An aspartate lay in a loop of the target, two places along from a tryptophan and just ahead of a short helix. The target was the pathogenicity locus protein from Bacillaceae, possibly a single domain of it, and the binder was a nanobody. All structures and binding outcomes described here were computed rather than measured.

Target sequence: MAVFQEAPSIGPSLAEKIVNDLEIYDLNTMKNKKGGELFDQLEKQLGVWTDPCVEDQIRCLIYYANNPQSRKRWFDFTQERKAYRIKYGYPDSRPAKAWYEINES

Starting nanobody: EVQLVESGGGLVQPGGSLRLSCAASDYIFDDLITGWYRQAPGKGREFVAAINPDGYTYYADSVKGRFTISRDNSKNTVYLQMNSLRAEDTAVYYCAATDLVFLRPAYWGQGTQVTVSS

In silico complex, binder last:
């Protein structure tokens, strides 16, 4: 999975999930996506409560798709994500348990 | 390839404290959740604690209030402060690092022994 390799703050694992679980194959498609909505879709596919920094990475990728000269990193989007989630929350169907909680029993 | 090296294990009496360190060979904290697992003799490996790139922390219920995970980005090092140790905390403690979306850690240290005994 070499897709998105030139984007900042995205590693092979997240890139693979974006392709396989969200079915997004290029930056042009990313340009019109909404980060909070993509995170909710991805989290639903993963089936586990997912670390919030993943949304920041997705938001960073969308920004890069619209601004290919950007040097911003995932942490430049954390405040935007927090404000979004204060205002809009998460879906009611959000998974409750993280990956480390599922394997404990 | 990332290498993780644990240190700080040892023998301690019940109620005592230890501080474990995990030094990473490269800067990893922007892209990985780093944390600790432990394995007691004859048992499976269990999650202890983790810290994400933003500094958000995760703890197993069995250690909440007693253990604290932290990190020093300038030293590429994650720490586990273990207080109020009990005999059931006796285990080999492994540092681990995983991708933010992986269900399993990608990198493991060799482990450091913690023994809590009178």
């Amino acid at each position: 999975m070499a897709v998105f390799q030139e984007a900042p703050s995205i590693g092979p694992s997240l890139a693979e999930k974006i392709v396989n679980d969200l079915e997004i194959y290029d930056l042009n498609t990313m340009k019109n996506k909404k980060g909070g909505e993509l995170f909710d879709q991805l989290e639903k596919q993963l089936g586990v409560w997912t670390d919030p920094c993943v949304e920041d990475q997705i938001r960073c990728l969308i920004y890069y798709a619209n601004n290919p000269q950007s040097r911003k990193r995932w942490f430049d989007f954390t405040q935007e994500r927090k404000a979004y989630r204060i205002k809009y929350g998460y879906p009611d169907s959000r998974p409750a348990k993280a990956w480390y909680e599922i394997n404990e029993s | 390839e990332v290498q993780l090296v644990e240190s700080g294990g040892g023998l301690v009496q019940p109620g005592g404290s230890l501080r474990l360190s995990c030094a990473a060979s490269d800067y990893i904290f922007d892209d990985l959740i780093t944390g600790w697992y432990r394995q007691a003799p004859g048992k499976g490996r269990e999650f202890v604690a983790a810290i994400n790139p933003d500094g958000y922390t995760y703890y197993a219920d069995s250690v909440k209030g007693r253990f604290t995970i932290s990190r020093d980005n300038s030293k590429n090092t994650v720490y586990l402060q273990m207080n109020s140790l009990r005999a059931e905390d006796t285990a080999v403690y492994y540092c681990a690092a995983t991708d933010l979306v992986f269900l399993r850690p990608a990198y493991w240290g060799q482990g450091t022994q913690v023994t809590v005994s009178s």

Residues are numbered sequentially along each chain, without an antibody numbering scheme. In the starting model, the nanobody's CDR2 lay against target Asp51, Trp49 and Trp74, its CDR3 reached target Ser13 and Leu14, and its framework Phe47 rested on target Trp99 and Tyr100. Each variant was built on and compared with the parent sequence, meaning the best design up to that point.

The N52R and D54R variant was predicted to bind much less strongly than the parent sequence. In CDR2, Asn52 had hydrogen-bonded to target Asp51, while Asp54 had touched target Trp74 and formed a salt bridge with Lys82. The variant could not be placed reliably on the target. Arginine may have been too long at 52 or repelled by the lysine at 54, but the pair did not separate these possibilities.

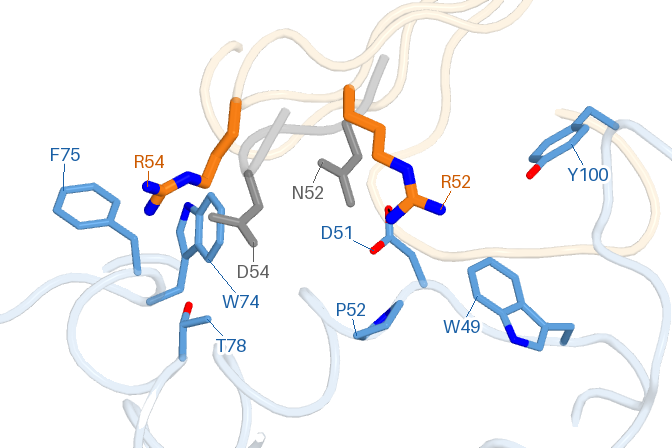
N52R and D54R near target Asp51, Trp74 and Thr78, with old side chains gray, new ones orange and target residues blue. Only one of the repeated predictions is pictured each time, with dashes for its possible hydrogen bonds; the discussion ignores those that don't recur across predictions.

In the Y58F variant, predicted recognition of the target was far poorer. Tyr58 of CDR2 had lain against target Trp49 and Tyr100 and hydrogen-bonded to Asp51. Phenylalanine kept the ring and removed only the hydroxyl, yet no dependable binding arrangement emerged. This suggested that the bond to Asp51 was a main part of the tyrosine's contribution.

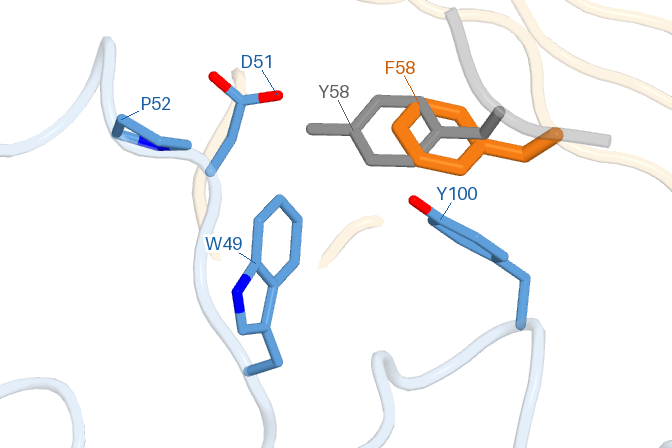
Y58F beside target Trp49, Asp51 and Tyr100.

With Y58D and F102H together, the nanobody was expected to bind much worse, and its position became uncertain. Aspartate removed the ring at 58 and brought a negative charge toward target Asp51. In CDR3, histidine was a more polar substitute for Phe102, which had touched target Ser13. Either replacement could have contributed.

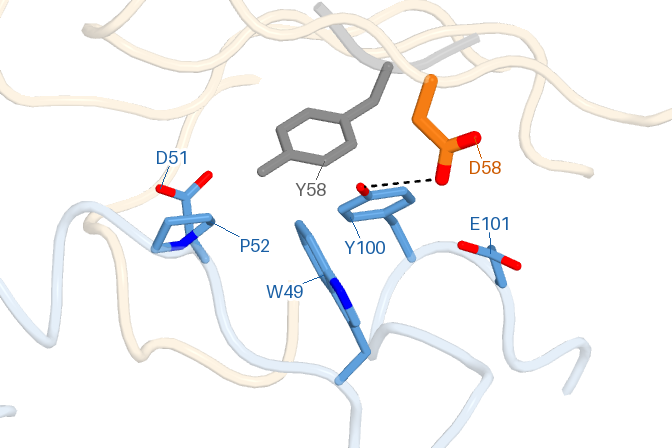
Y58D with target Trp49, Asp51, Tyr100 and Glu101.

Following Y58I and L100Y, the modelled complex showed severely impaired binding, with no well-defined arrangement. Isoleucine offered neither the ring nor the hydroxyl of the nanobody's Tyr58. Leu100 of CDR3 had fitted against target Asp51 and Cys53, where tyrosine may have been too bulky, although the change at 58 could have been enough by itself.

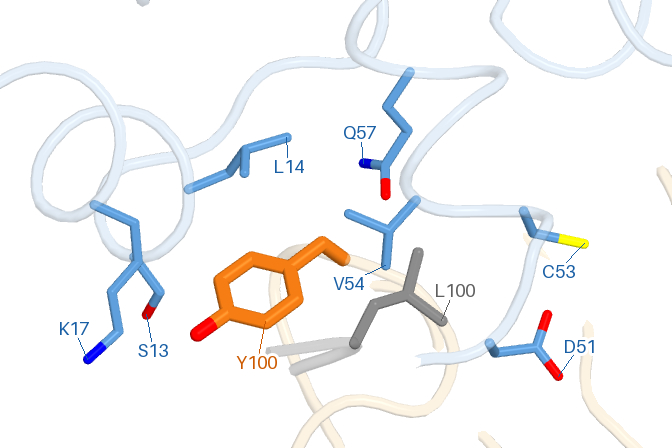
L100Y among target Leu14, Asp51, Cys53 and Val54.

The N52D and P53G variant was expected to bind far more weakly, and no trustworthy complex was obtained. Aspartate turned the nanobody's hydrogen-bond donor at 52 into a like charge facing target Asp51. Glycine removed the proline ring that had rested on target Cys53 and Trp74, and may also have loosened CDR2. Both were plausible causes.

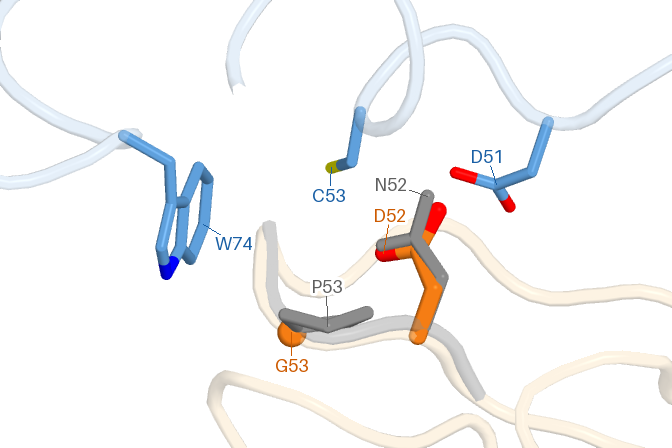
N52D and P53G near target Asp51, Cys53 and Trp74, with the variant superimposed on the parent's pose.

In the variant carrying Y58D alone, computed recognition was far poorer than in the parent sequence. The nanobody again had no settled position, so this replacement did not need F102H to do its damage. A short carboxylate presumably could neither cover target Trp49 and Tyr100 nor donate a hydrogen bond to Asp51.

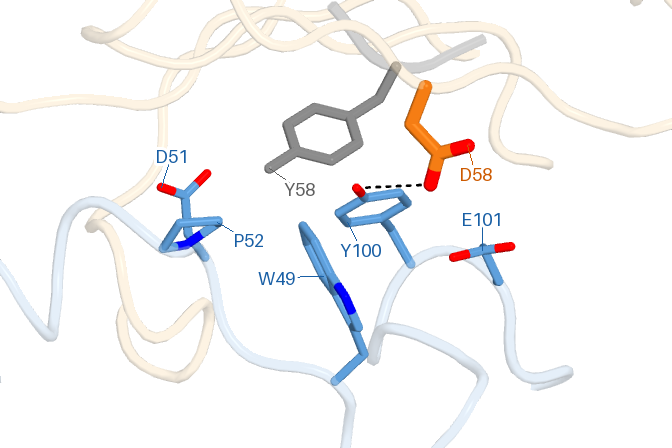
Y58D facing target Trp49, Asp51 and Tyr100.

As for the N52S variant, it was predicted to bind worse, and its placement was uncertain. Serine can donate a hydrogen bond, but it is shorter than the nanobody's original asparagine and may not have reached target Asp51 at a useful angle. The starting nanobody remained the parent sequence.

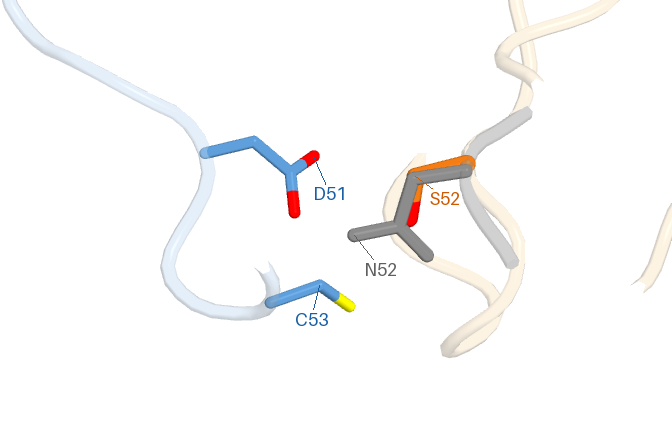
N52S next to target Asp51 and Cys53.

Following T98I and L103Q, the complex showed improved predicted binding. In CDR3, Thr98 had made no lasting contact, whereas Ile98 packed on target Trp99. Leu103 had only grazed that tryptophan, whereas Gln103 lay against both it and Val48. Elsewhere, the nanobody's Asp31 gained contact with target Gly11 and a hydrogen bond to Gln57, while its Asp30 lost a backbone hydrogen bond to Trp74 and its Val101 left Val54. Better coverage of Trp99 was a likely explanation, though neither replacement could be credited alone. This variant became the parent sequence.

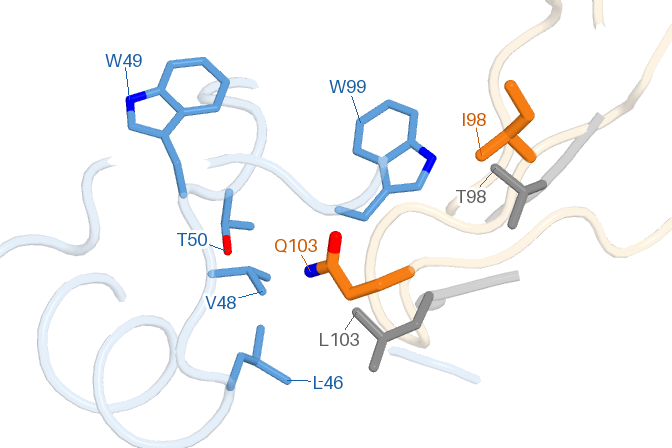
T98I and L103Q around target Val48, Thr50 and Trp99.

The V101Y variant was predicted to bind less strongly than this new parent. Val101 of CDR3 had touched target Ser13, Leu14 and Lys17. Tyrosine kept Ser13 and Leu14, gave up Lys17 and hydrogen-bonded to Gln57, while the nanobody's Asp31 lost its own bond to Gln57 and its contact with Gly11. The large ring seemed to have displaced a neighbor's interaction, so its new hydrogen bond brought no net benefit.

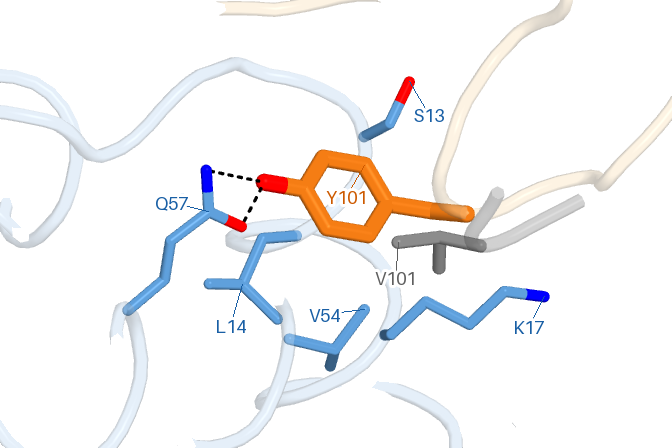
V101Y among target Ser13, Leu14, Lys17 and Gln57.

In the D31V variant, predicted recognition was about equal to that of the parent sequence, which was retained. Asp31 of CDR1 had touched target Gly11 and Ser13 and hydrogen-bonded to Gln57 and the backbone of Ser13 and Leu14. Valine merely brushed Gln57 and Trp74, while the nanobody's Ile33 gained contact with target Asp51. The lost bonds may have been worth little, since a carboxylate must shed water to form them.

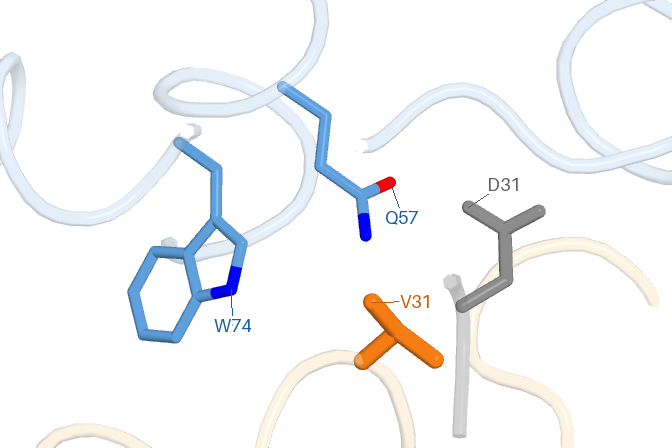
D31V near target Gln57 and Trp74, with the old binder superimposed on the new pose.

With N52K, the nanobody was expected to bind much worse, and it could not be positioned with confidence. A positive charge opposite target Asp51 might have seemed attractive, but lysine is much longer and more flexible than asparagine. It probably did not fit where the compact amide had bonded.

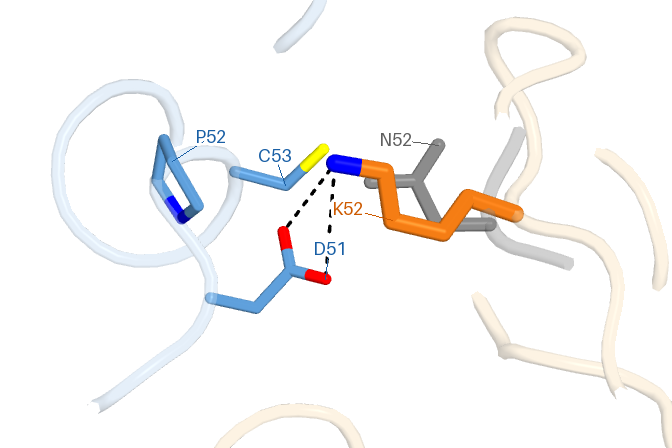
N52K beside target Asp51, Pro52 and Cys53.

Following N52V, modelled binding was severely impaired, again without a reliable complex. Valine is close to asparagine in size but has no side-chain donor for target Asp51. Together with the serine and lysine variants, this implied that nanobody position 52 needed both a suitable length and a hydrogen bond.

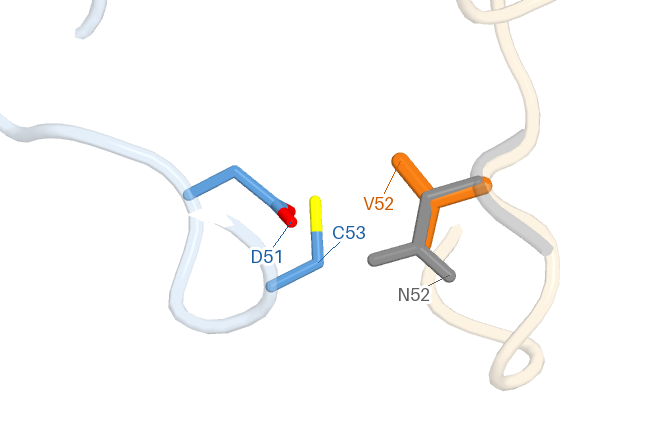
N52V next to target Asp51 and Cys53.

The I33P and Y58L variant was computed to bind far less strongly and had no clear placement. Ile33 of CDR1 had only skimmed target Trp99, though proline could have distorted the backbone there. Leucine could not reproduce Tyr58's combination of aromatic contact with target Trp49, Trp99 and Tyr100 and a bond to Asp51. That matched the earlier results at 58, leaving the proline's effect unknown.

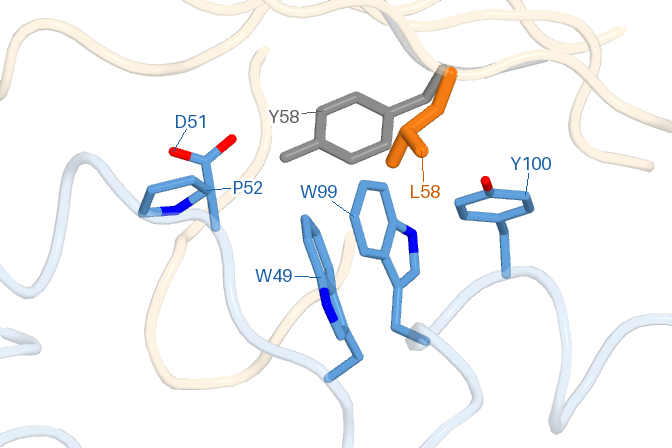
Y58L among target Trp49, Asp51, Trp99 and Tyr100, with the variant superimposed on the parent's pose.

In the L100I variant, computed recognition was improved over the parent sequence. Leu100 of CDR3 had touched target Asp51 and Trp99, whereas isoleucine kept Asp51 and exchanged Trp99 for Val54. The nanobody's Asp31 also lost its hydrogen bond to target Gln57. Since the two side chains are isomers, the gain probably came from shape, with branching nearer the backbone suiting the surface by Val54. This variant became the parent sequence.

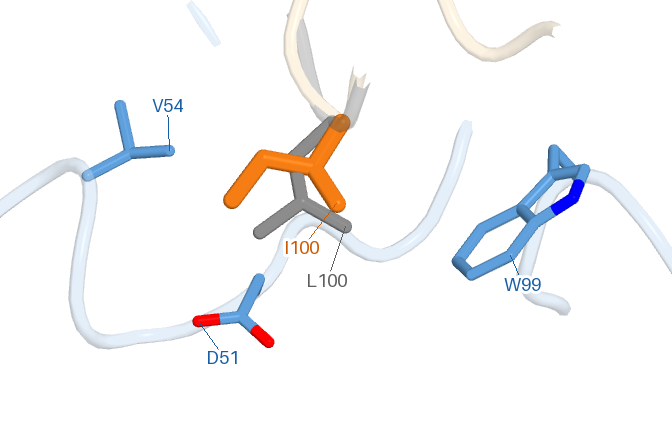
L100I with target Asp51, Val54 and Trp99.

As for the P53Y and Q103A variant, it was predicted to bind much worse. Tyrosine at 53 still touched target Trp74, as proline had. Alanine at 103 kept target Trp99 but lost Val48, and the nanobody's Asp31 regained its bond to target Gln57. These modest changes did not explain so large a decline, although losing proline's restraint on CDR2 may have contributed.

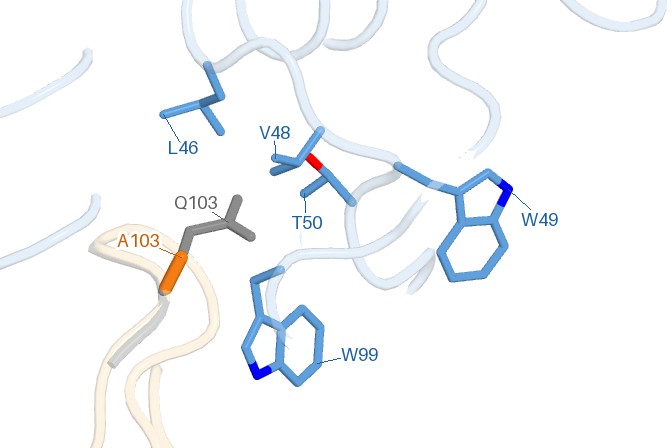
Q103A near target Val48, Thr50 and Trp99.

Following L32Y, predicted binding was essentially unchanged, and the replacement was not kept. Neither side chain at this CDR1 position made steady contact with the target. Nearby, the nanobody's Asp30 moved its backbone hydrogen bond from target Gln57 to Trp74, its Ile33 gained Asp51 and Trp99, and its Asp31 lost Gly11 and the bond to Ser13. These shifts apparently balanced out.

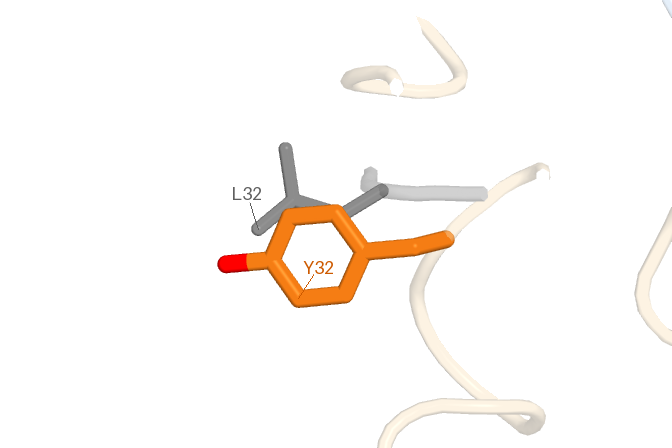
L32Y, with no target residue close enough to be drawn.

The D31S and F102L variant was predicted to bind more strongly. Serine gave up Asp31's hydrogen bonds to the backbone of target Ser13 and Leu14 and only lightly touched Ser13 and Gln57. Leucine kept Phe102's contact with target Ser13 but not those with Glu16 and Lys17, while the nanobody's Val101 regained target Val54. Smaller side chains may have let CDR3 settle better, though their separate effects were unknown. This variant became the parent sequence.

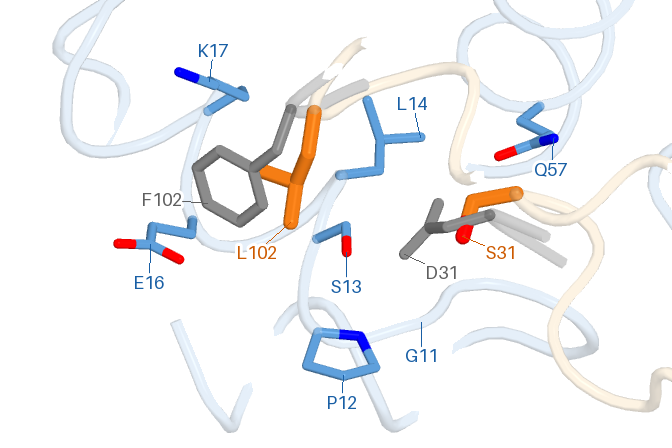
D31S and F102L near target Ser13, Leu14, Lys17 and Gln57.

In the T34V and A106D variant, predicted recognition was poorer, and the parent sequence was kept. Neither position, 34 in CDR1 or 106 in CDR3, held a steady target contact before or after. Although the nanobody's Ile33 gained target Asp51 and Trp99, its Asp54 lost a salt bridge to Arg81, its Val101 left Lys17 and its Gln103 left Val48. The effect was presumably indirect, through the shape of the loops.

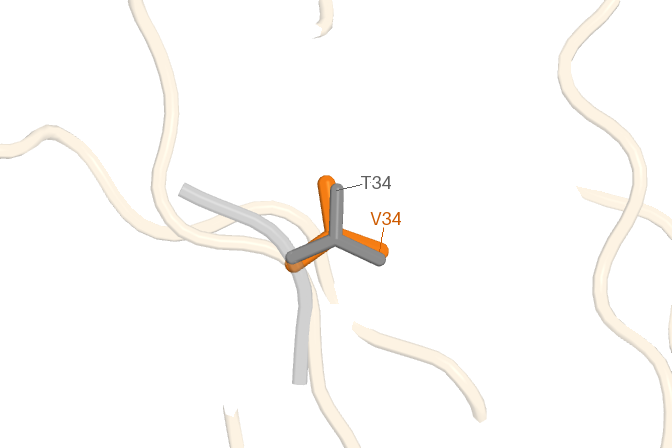
T34V, with no target residue near enough to appear.

The best design overall carried D31S, T98I, L100I, F102L and L103Q. It was predicted to bind far better than the starting nanobody, with a confidently modelled interface.

Final nanobody: EVQLVESGGGLVQPGGSLRLSCAASDYIFDSLITGWYRQAPGKGREFVAAINPDGYTYYADSVKGRFTISRDNSKNTVYLQMNSLRAEDTAVYYCAAIDIVLQRPAYWGQGTQVTVSS

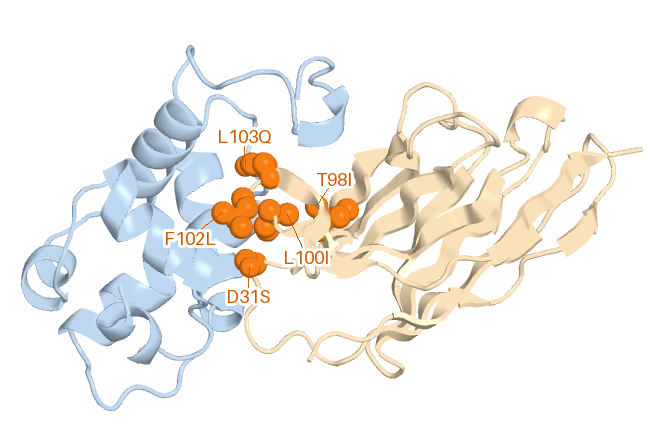
The whole final complex, with the target pale blue, the binder pale orange and side chains that differ from the start as orange spheres.

The predictions favored a binder that met target Asp51 with precisely placed neutral hydrogen-bond donors: asparagine at 52 and tyrosine at 58, whose ring also covered target Trp49, Trp99 and Tyr100. Every variant that altered either residue fared worse. Proline at 53 against target Trp74 and aspartate at 54 opposite Arg81 and Lys82 also appeared worth keeping, though neither was changed alone. The nanobody's Tyr37, Phe47 and Tyr56 added contacts to the target's aromatic residues, and its Asp99 bonded to target Ser13, but these were never varied.

In CDR3, the models preferred compact aliphatic side chains: isoleucine at 100 against target Asp51 and Val54, and valine at 101 against Ser13, Leu14, Lys17 and Val54. Paired replacements also supported isoleucine at 98 on target Trp99, leucine at 102 on Ser13, and glutamine at 103, which in the final model touched Val48 and hydrogen-bonded to Thr50. CDR1 positions 31 and 32 were tolerant of the changes tried. The predictions argued against charged or purely hydrophobic substitutes at 52 and 58, against a bulky ring at 101, and against assuming that residues outside the contact surface could be changed freely.